# Editing a nanobody against UPF0235 protein H0T89_05720

The starting design is a nanobody (VHH) modelled with its CDR2 and CDR3 against a strand and neighbouring helices of the bacterial UPF0235 protein H0T89_05720. All structures here are computed, and every statement about binding rests on a prediction for the interface rather than on measurement.

Target sequence: MSASGRTCFKRGGDGAITVDILVQPRASRAQIGPLHDGRVKIAVTSPPVDGEANAAVIELVADALGVSKSAVQVVAGLSSRRKTLKISGITVTQLEELVT

Starting nanobody: QVQLVESGGGLVQAGGSLRLSCAASGIDFSNYAMAWYRQDPGKQRALVARIFRKGVVLYDDSVKGRFTISRDNAKNTVHLQMNSLKPEDTAVYYCNAYQIPSGLNYWGQGTQVTVSS

Backbone model:
């Protein structure tokens, strides 16, 4: 655990993980991370239109992690920049290592 | 056999630039997330920058705007352009390759970067 007390990664009973994110729409380039204040920052180039922002986040994360788009779901914060993703096919340890 | 070979380190004055390179062999390069880590004496390695499979990037806050990570999948190389170097950037820099979802994880031998004031 970091000195900041990060708790944004959780293992579910089904082997999927959840991760708390902060979305930055209209970014000049796509970015994932770093972890800051308990959320993984995710920058997307799309406008801040609800469905487009969620779809852009799903595609960016799936492509970066090498998992299918169906393995990535927005499970909280559908109309908020503060969202929670559910991800299958990767462990908490792996995701934490990749973004911290 | 997997090899990651770093080059481009050295001694540079503050405000200067260096370009680190990492040549990878023995891996299916395009399927790896590539990264640069740094290590200070007595400390664990810390992530400096990562470039994911499709070119999505991550930078530590301390290097944003100064460092640029890039990859060339045709040449199996990853680079770190280090501009506006500060004495605090002095460290051994390591190339890292991480395969998702397998978790295979490979490291280079490191290259010293020393920034004098």

Numbering runs sequentially along each chain and follows no antibody scheme. In CDR2, Val57 pairs backbone to backbone with the target's Ile32, while the binder's Phe52, Val56 and Leu58 cover nearby, largely nonpolar surface. The binder's Arg50, Tyr98, Ile100 and Pro101 meet the helix carrying the target's Gln94, Glu97 and Leu98. Each candidate is compared with the template, the best design so far, which changes only when an edit is adopted.

## Glycine 103 to asparagine

Computed binding goes down with this CDR3 edit. Both residues only graze the target's Gln94, so the amide adds little, and the binder's Leu58 loses its packing on the target's Pro34. The loop may prefer glycine's flexibility.

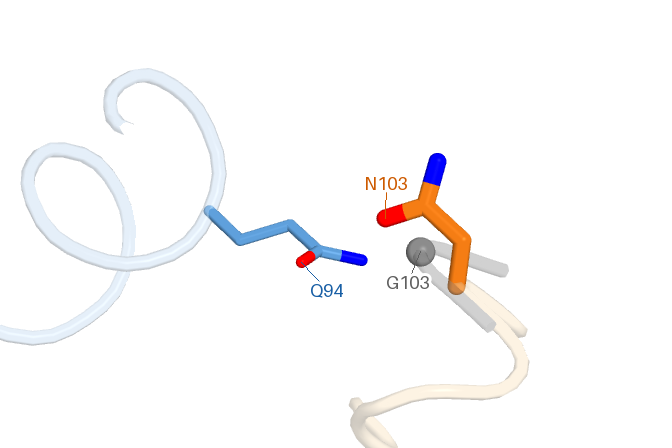
Glycine 103 to asparagine beside the target's Gln94, with the old side chain gray, the new one orange and target residues blue. These views use one predicted model apiece and draw its polar contacts as dashes; only those that persist from model to model count as bonds in the text.

## Phenylalanine 52 to leucine

This candidate ranks far lower. Phe52 in CDR2 lies against the target's Ile32, Ala64 and Leu98, whereas the leucine variant cannot be placed reliably. Leucine is also hydrophobic, but is probably too small to bridge the strand and helices.

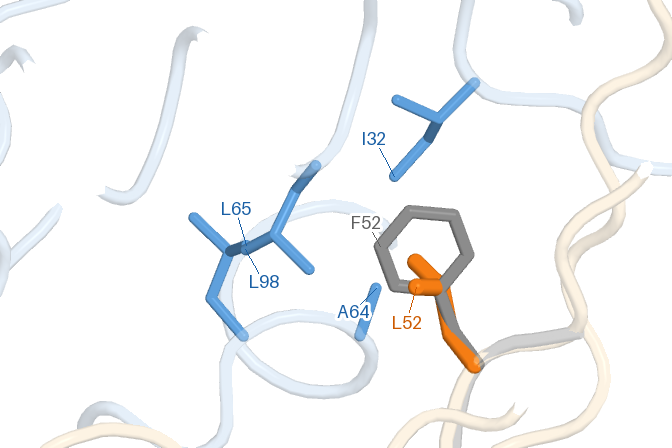
Phenylalanine 52 to leucine, overlaid on the template's pose, with the target's Ile32, Ala64, Leu65 and Leu98.

## Tyrosine 98 to histidine

The result is a large predicted loss. Tyr98 in CDR3 rests on the target's Gln94 and Leu98 and hydrogen-bonds to its Glu97. With histidine the binding arrangement becomes uncertain, perhaps because the smaller ring lacks tyrosine's reach and surface.

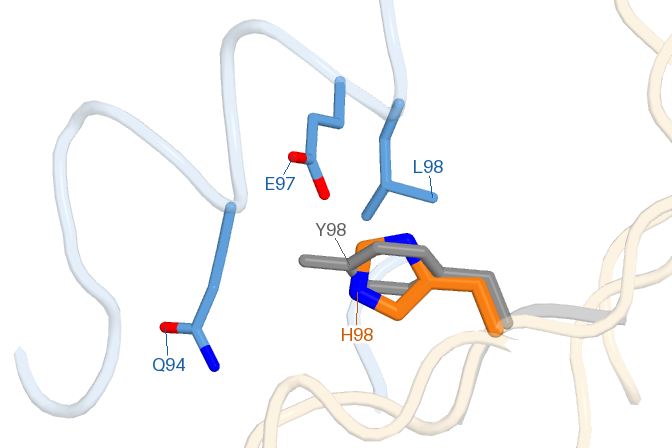
Tyrosine 98 to histidine, with the target's Gln94, Glu97 and Leu98.

## Proline 101 to arginine

Computed binding falls sharply. The backbone of Pro101 in CDR3 hydrogen-bonds to the target's Gln94, and the arginine variant yields no dependable model. Proline restricts backbone rotation and may hold the loop in the shape this bond needs.

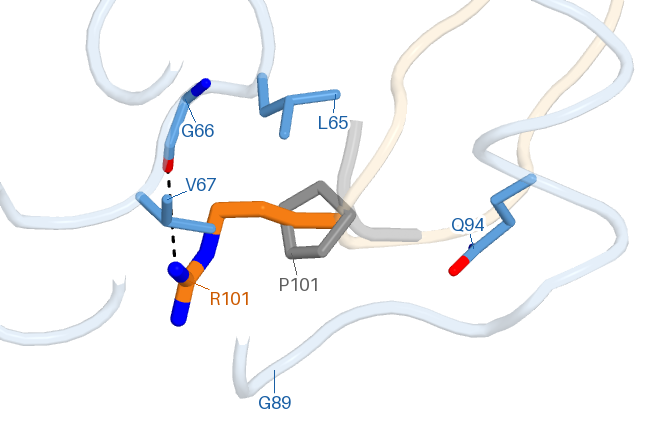
Proline 101 to arginine, with target residues including Leu65, Gly66 and Gln94.

## Arginine 50 to leucine

This variant is predicted to bind much more weakly, and its position is unresolved. Arg50 in CDR2 packs against the target's Leu98 and hydrogen-bonds to the backbone of that residue and Glu97. Leucine's side chain cannot donate such bonds, which plausibly explains the loss.

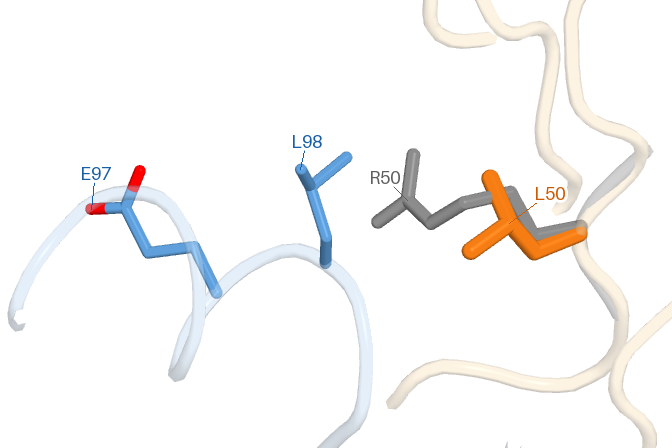
Arginine 50 to leucine, overlaid on the template's pose, with the target's Glu97 and Leu98.

## Leucine 58 to arginine

A large predicted loss follows. Leu58 in CDR2 covers the target's Ile32, Gly33, Pro34 and Val99, while the arginine variant finds no convincing fit. A long, charged side chain is probably ill suited to this nonpolar patch.

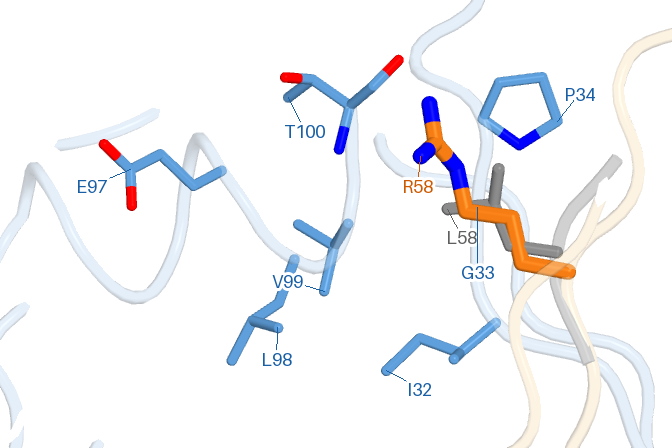
Leucine 58 to arginine, with target residues including Ile32, Gly33, Pro34 and Val99.

## Valine 56 to arginine

The candidate ranks far below the template. Val56 in CDR2 nestles among the target's Ala30, Gln31, Ile32 and Leu60. Arginine leaves the docking in doubt, and its bulk and charge could disturb the backbone pairing next door.

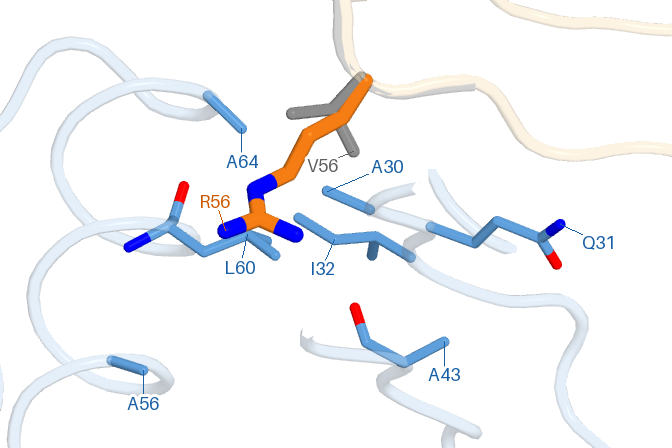
Valine 56 to arginine, overlaid on the template's pose, with target residues including Ala30, Gln31, Ile32 and Leu60.

## Tyrosine 59 to tryptophan

Predicted binding weakens. Tyr59 in CDR2 only brushes the target's Arg29 and Pro34, whereas tryptophan packs against its Arg29 and Gln31. However, the binder's Leu58 loses contact with the target's Pro34, so the larger ring may gain surface at its neighbour's expense.

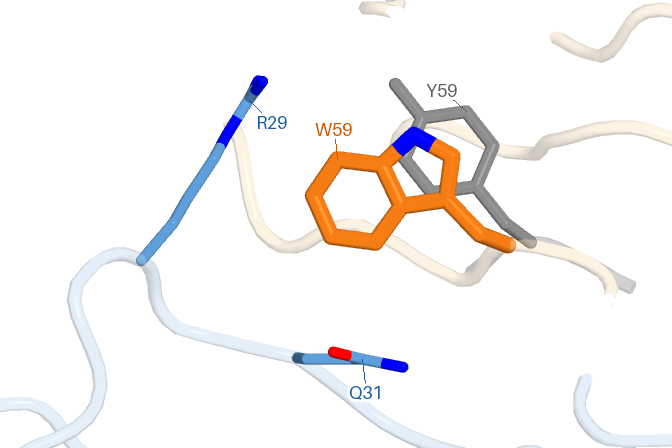
Tyrosine 59 to tryptophan, with the target's Arg29 and Gln31.

## Isoleucine 100 to glutamine

Computed binding goes down steeply. Ile100 in CDR3 sits on the target's Leu65 and Leu98, and the glutamine variant has no trustworthy placement. Burying a polar amide against these leucines is likely to be costly.

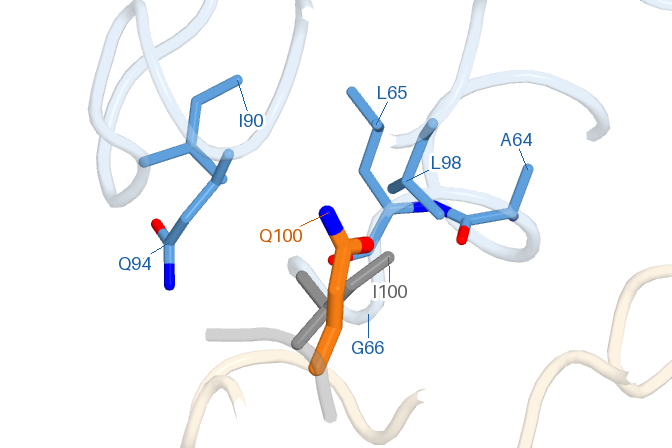
Isoleucine 100 to glutamine, with target residues including Leu65, Gln94 and Leu98.

## Glycine 55 to aspartate

This edit gives a predicted gain and enters the template. Gly55 in CDR2 skims the target's Arg29, and aspartate merely skims its Ala30, so direct contacts do not explain the gain. An effect on the loop's shape is possible.

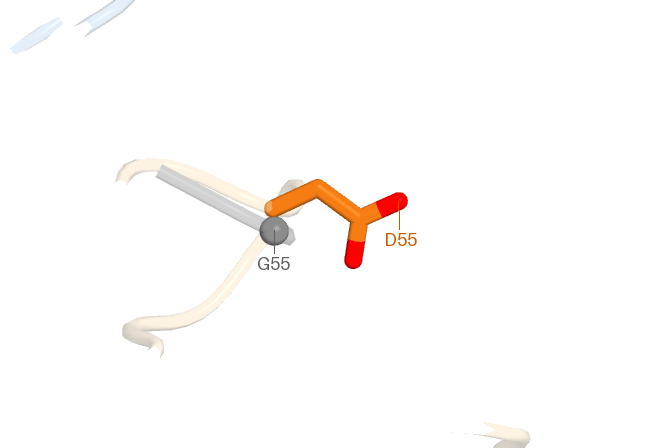
Glycine 55 to aspartate, with no target residue near enough to draw.

## Serine 102 to glycine

The candidate ranks lower than the new template. Either residue at this CDR3 position makes only glancing contact with the target's Gln94. The contacts offer no explanation, though glycine may loosen the loop.

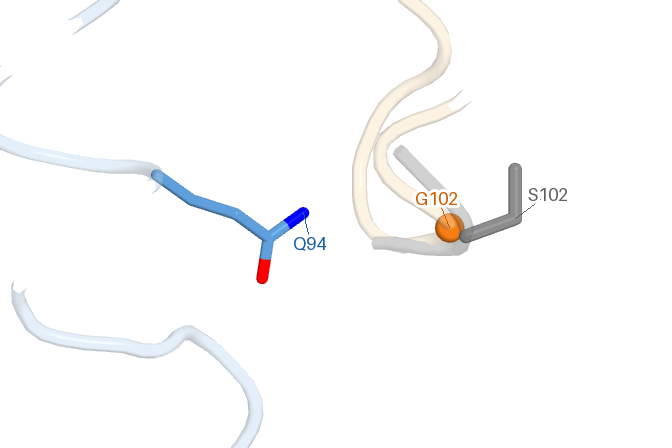
Serine 102 to glycine, with the target's Gln94.

## Leucine 58 to isoleucine

The variant is predicted to bind far more weakly. Leucine's packing on the target's Ile32, Gly33, Pro34 and Val99 gives way to an uncertain complex. Isoleucine has the same size but branches nearer the backbone, suggesting that shape matters here as well as hydrophobicity.

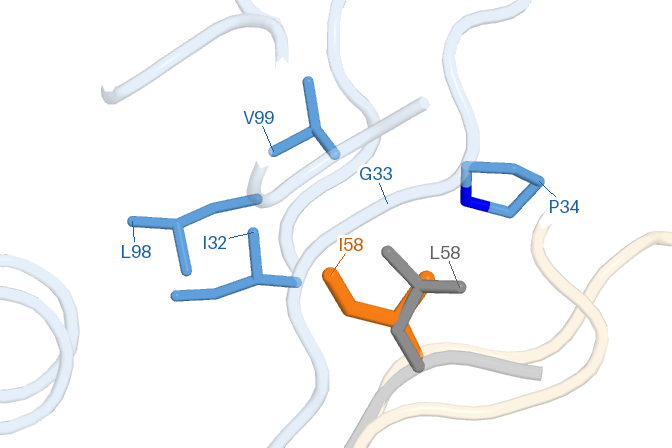
Leucine 58 to isoleucine, with target residues including Ile32, Gly33, Pro34 and Val99.

## Leucine 58 to phenylalanine

Computed binding goes up, and Phe58 joins Asp55 in the template. The ring keeps leucine's contacts with the target's Gly33, Pro34 and Val99 and trades Ile32 for Thr100. Elsewhere, the backbone of the binder's Ile69 gains a hydrogen bond to the target's Arg29, while the binder's Tyr98 loses its bond to the target's Glu97. A flat, uncharged side chain that branches away from the backbone may fit this patch better than arginine or isoleucine does.

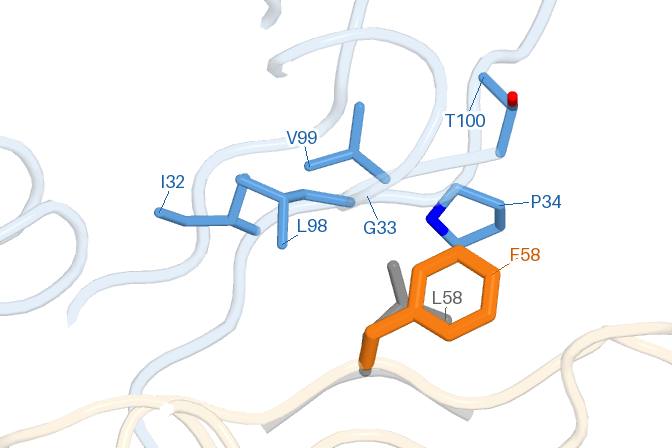
Leucine 58 to phenylalanine, with target residues including Gly33, Pro34, Val99 and Thr100.

## Tyrosine 98 to leucine

The outcome is a large predicted loss. Tyrosine and leucine both pack against the target's Leu98, and the binder's framework Leu47 even regains contact with the target's Thr100. The contacts therefore do not account for the drop. Together with the histidine result, it suggests a need for tyrosine's large ring or its hydroxyl.

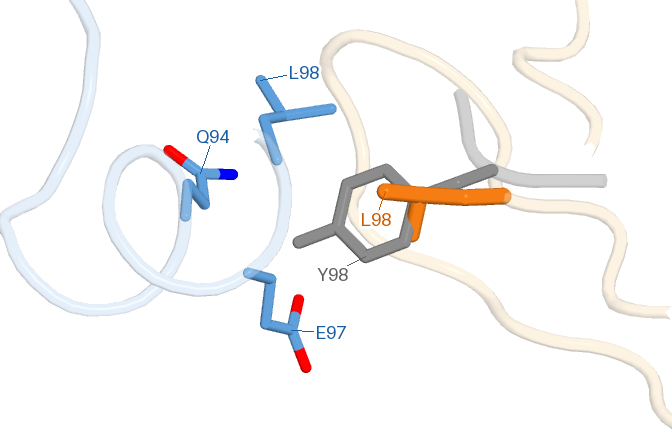
Tyrosine 98 to leucine, with the target's Gln94, Glu97 and Leu98.

## Glutamine 99 to lysine

This candidate is predicted to bind more tightly and becomes the template. Neither residue at this CDR3 position touches the target consistently, and the binder's Arg50 loses its bond to the backbone of the target's Glu97. The contacts leave the gain unexplained, and any benefit may be indirect.

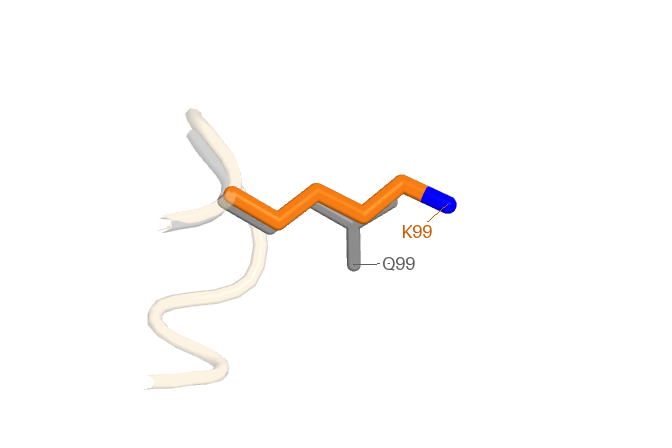
Glutamine 99 to lysine, with no target residue near enough to draw.

## Aspartate 55 to glutamate

Computed binding is essentially unchanged, so aspartate stays. In the current template, the backbone of Asp55 hydrogen-bonds to the target's Arg29, whereas glutamate only lightly touches its Ala30. That bond thus appears dispensable, and either acidic residue is tolerated.

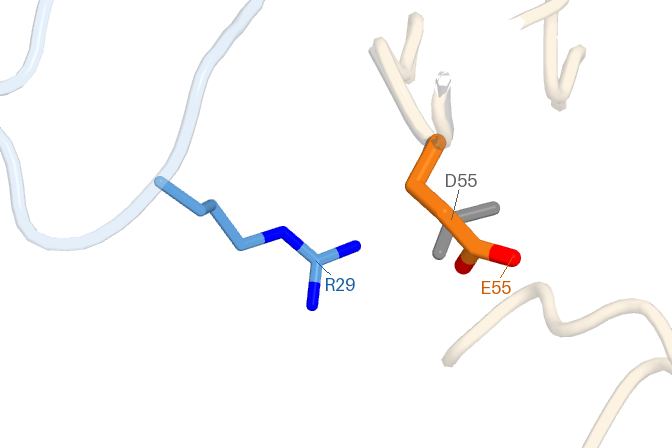
Aspartate 55 to glutamate, with the target's Arg29.

## Phenylalanine 52 to leucine in the updated template

The edit again ranks far lower. Phe52 still spans the target's Ile32, Ala64 and Leu98, and leucine again leaves the complex poorly defined. The adopted edits apparently do not relieve the need for this ring.

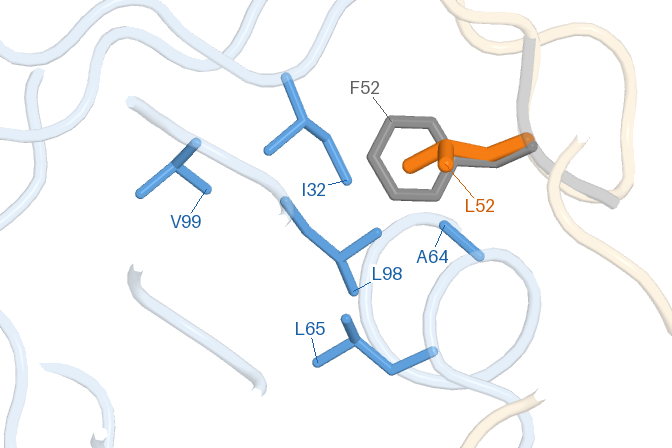
Phenylalanine 52 to leucine, with target residues including Ile32, Ala64 and Leu98.

## The best design and what the target favors

The best design combines glycine 55 to aspartate, leucine 58 to phenylalanine and glutamine 99 to lysine. It ranks far higher than the start, and its interface is predicted with confidence.

Final nanobody: QVQLVESGGGLVQAGGSLRLSCAASGIDFSNYAMAWYRQDPGKQRALVARIFRKDVVFYDDSVKGRFTISRDNAKNTVHLQMNSLKPEDTAVYYCNAYKIPSGLNYWGQGTQVTVSS

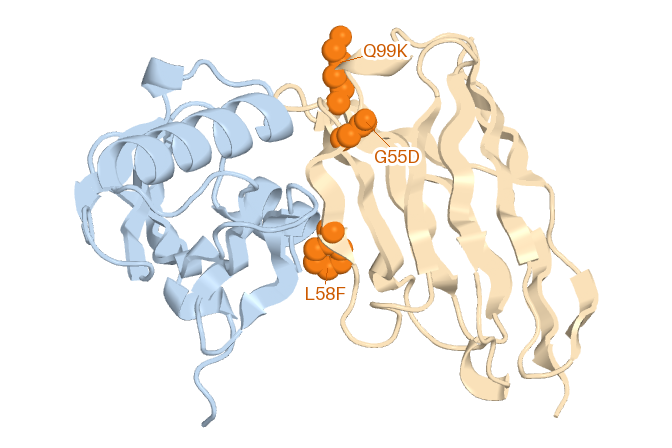
The final complex, with the target pale blue, the binder pale orange and side chains that differ from the start as orange spheres.

The predictions favor closely fitted hydrophobic side chains over the target's strand and helices. The binder's Phe52 bridges the target's Ile32, Ala64 and Leu98, its compact Val56 sits by the target's Ile32 and Leu60, and its Phe58 covers the target's Gly33, Pro34, Val99 and Thr100. The binder's Ile100 rests on the target's Leu65 and Leu98.

Polar contacts complete the modelled interface. The binder's Arg50 bonds to the backbone of the target's Leu98, its Tyr98 and the backbone of its Pro101 bond to the target's Gln94, and its unedited Val57 pairs with the target's strand. At the margins of the binder, an acidic residue at 55 and lysine at 99 are favored, for less clear reasons.

On the binder, the predictions argue against smaller replacements for Phe52 or Tyr98, arginine at 56 or 58, isoleucine at 58, a polar residue at 100, and giving up Arg50 or Pro101. They also disfavor, less strongly, tryptophan at 59, glycine at 102 and asparagine at 103.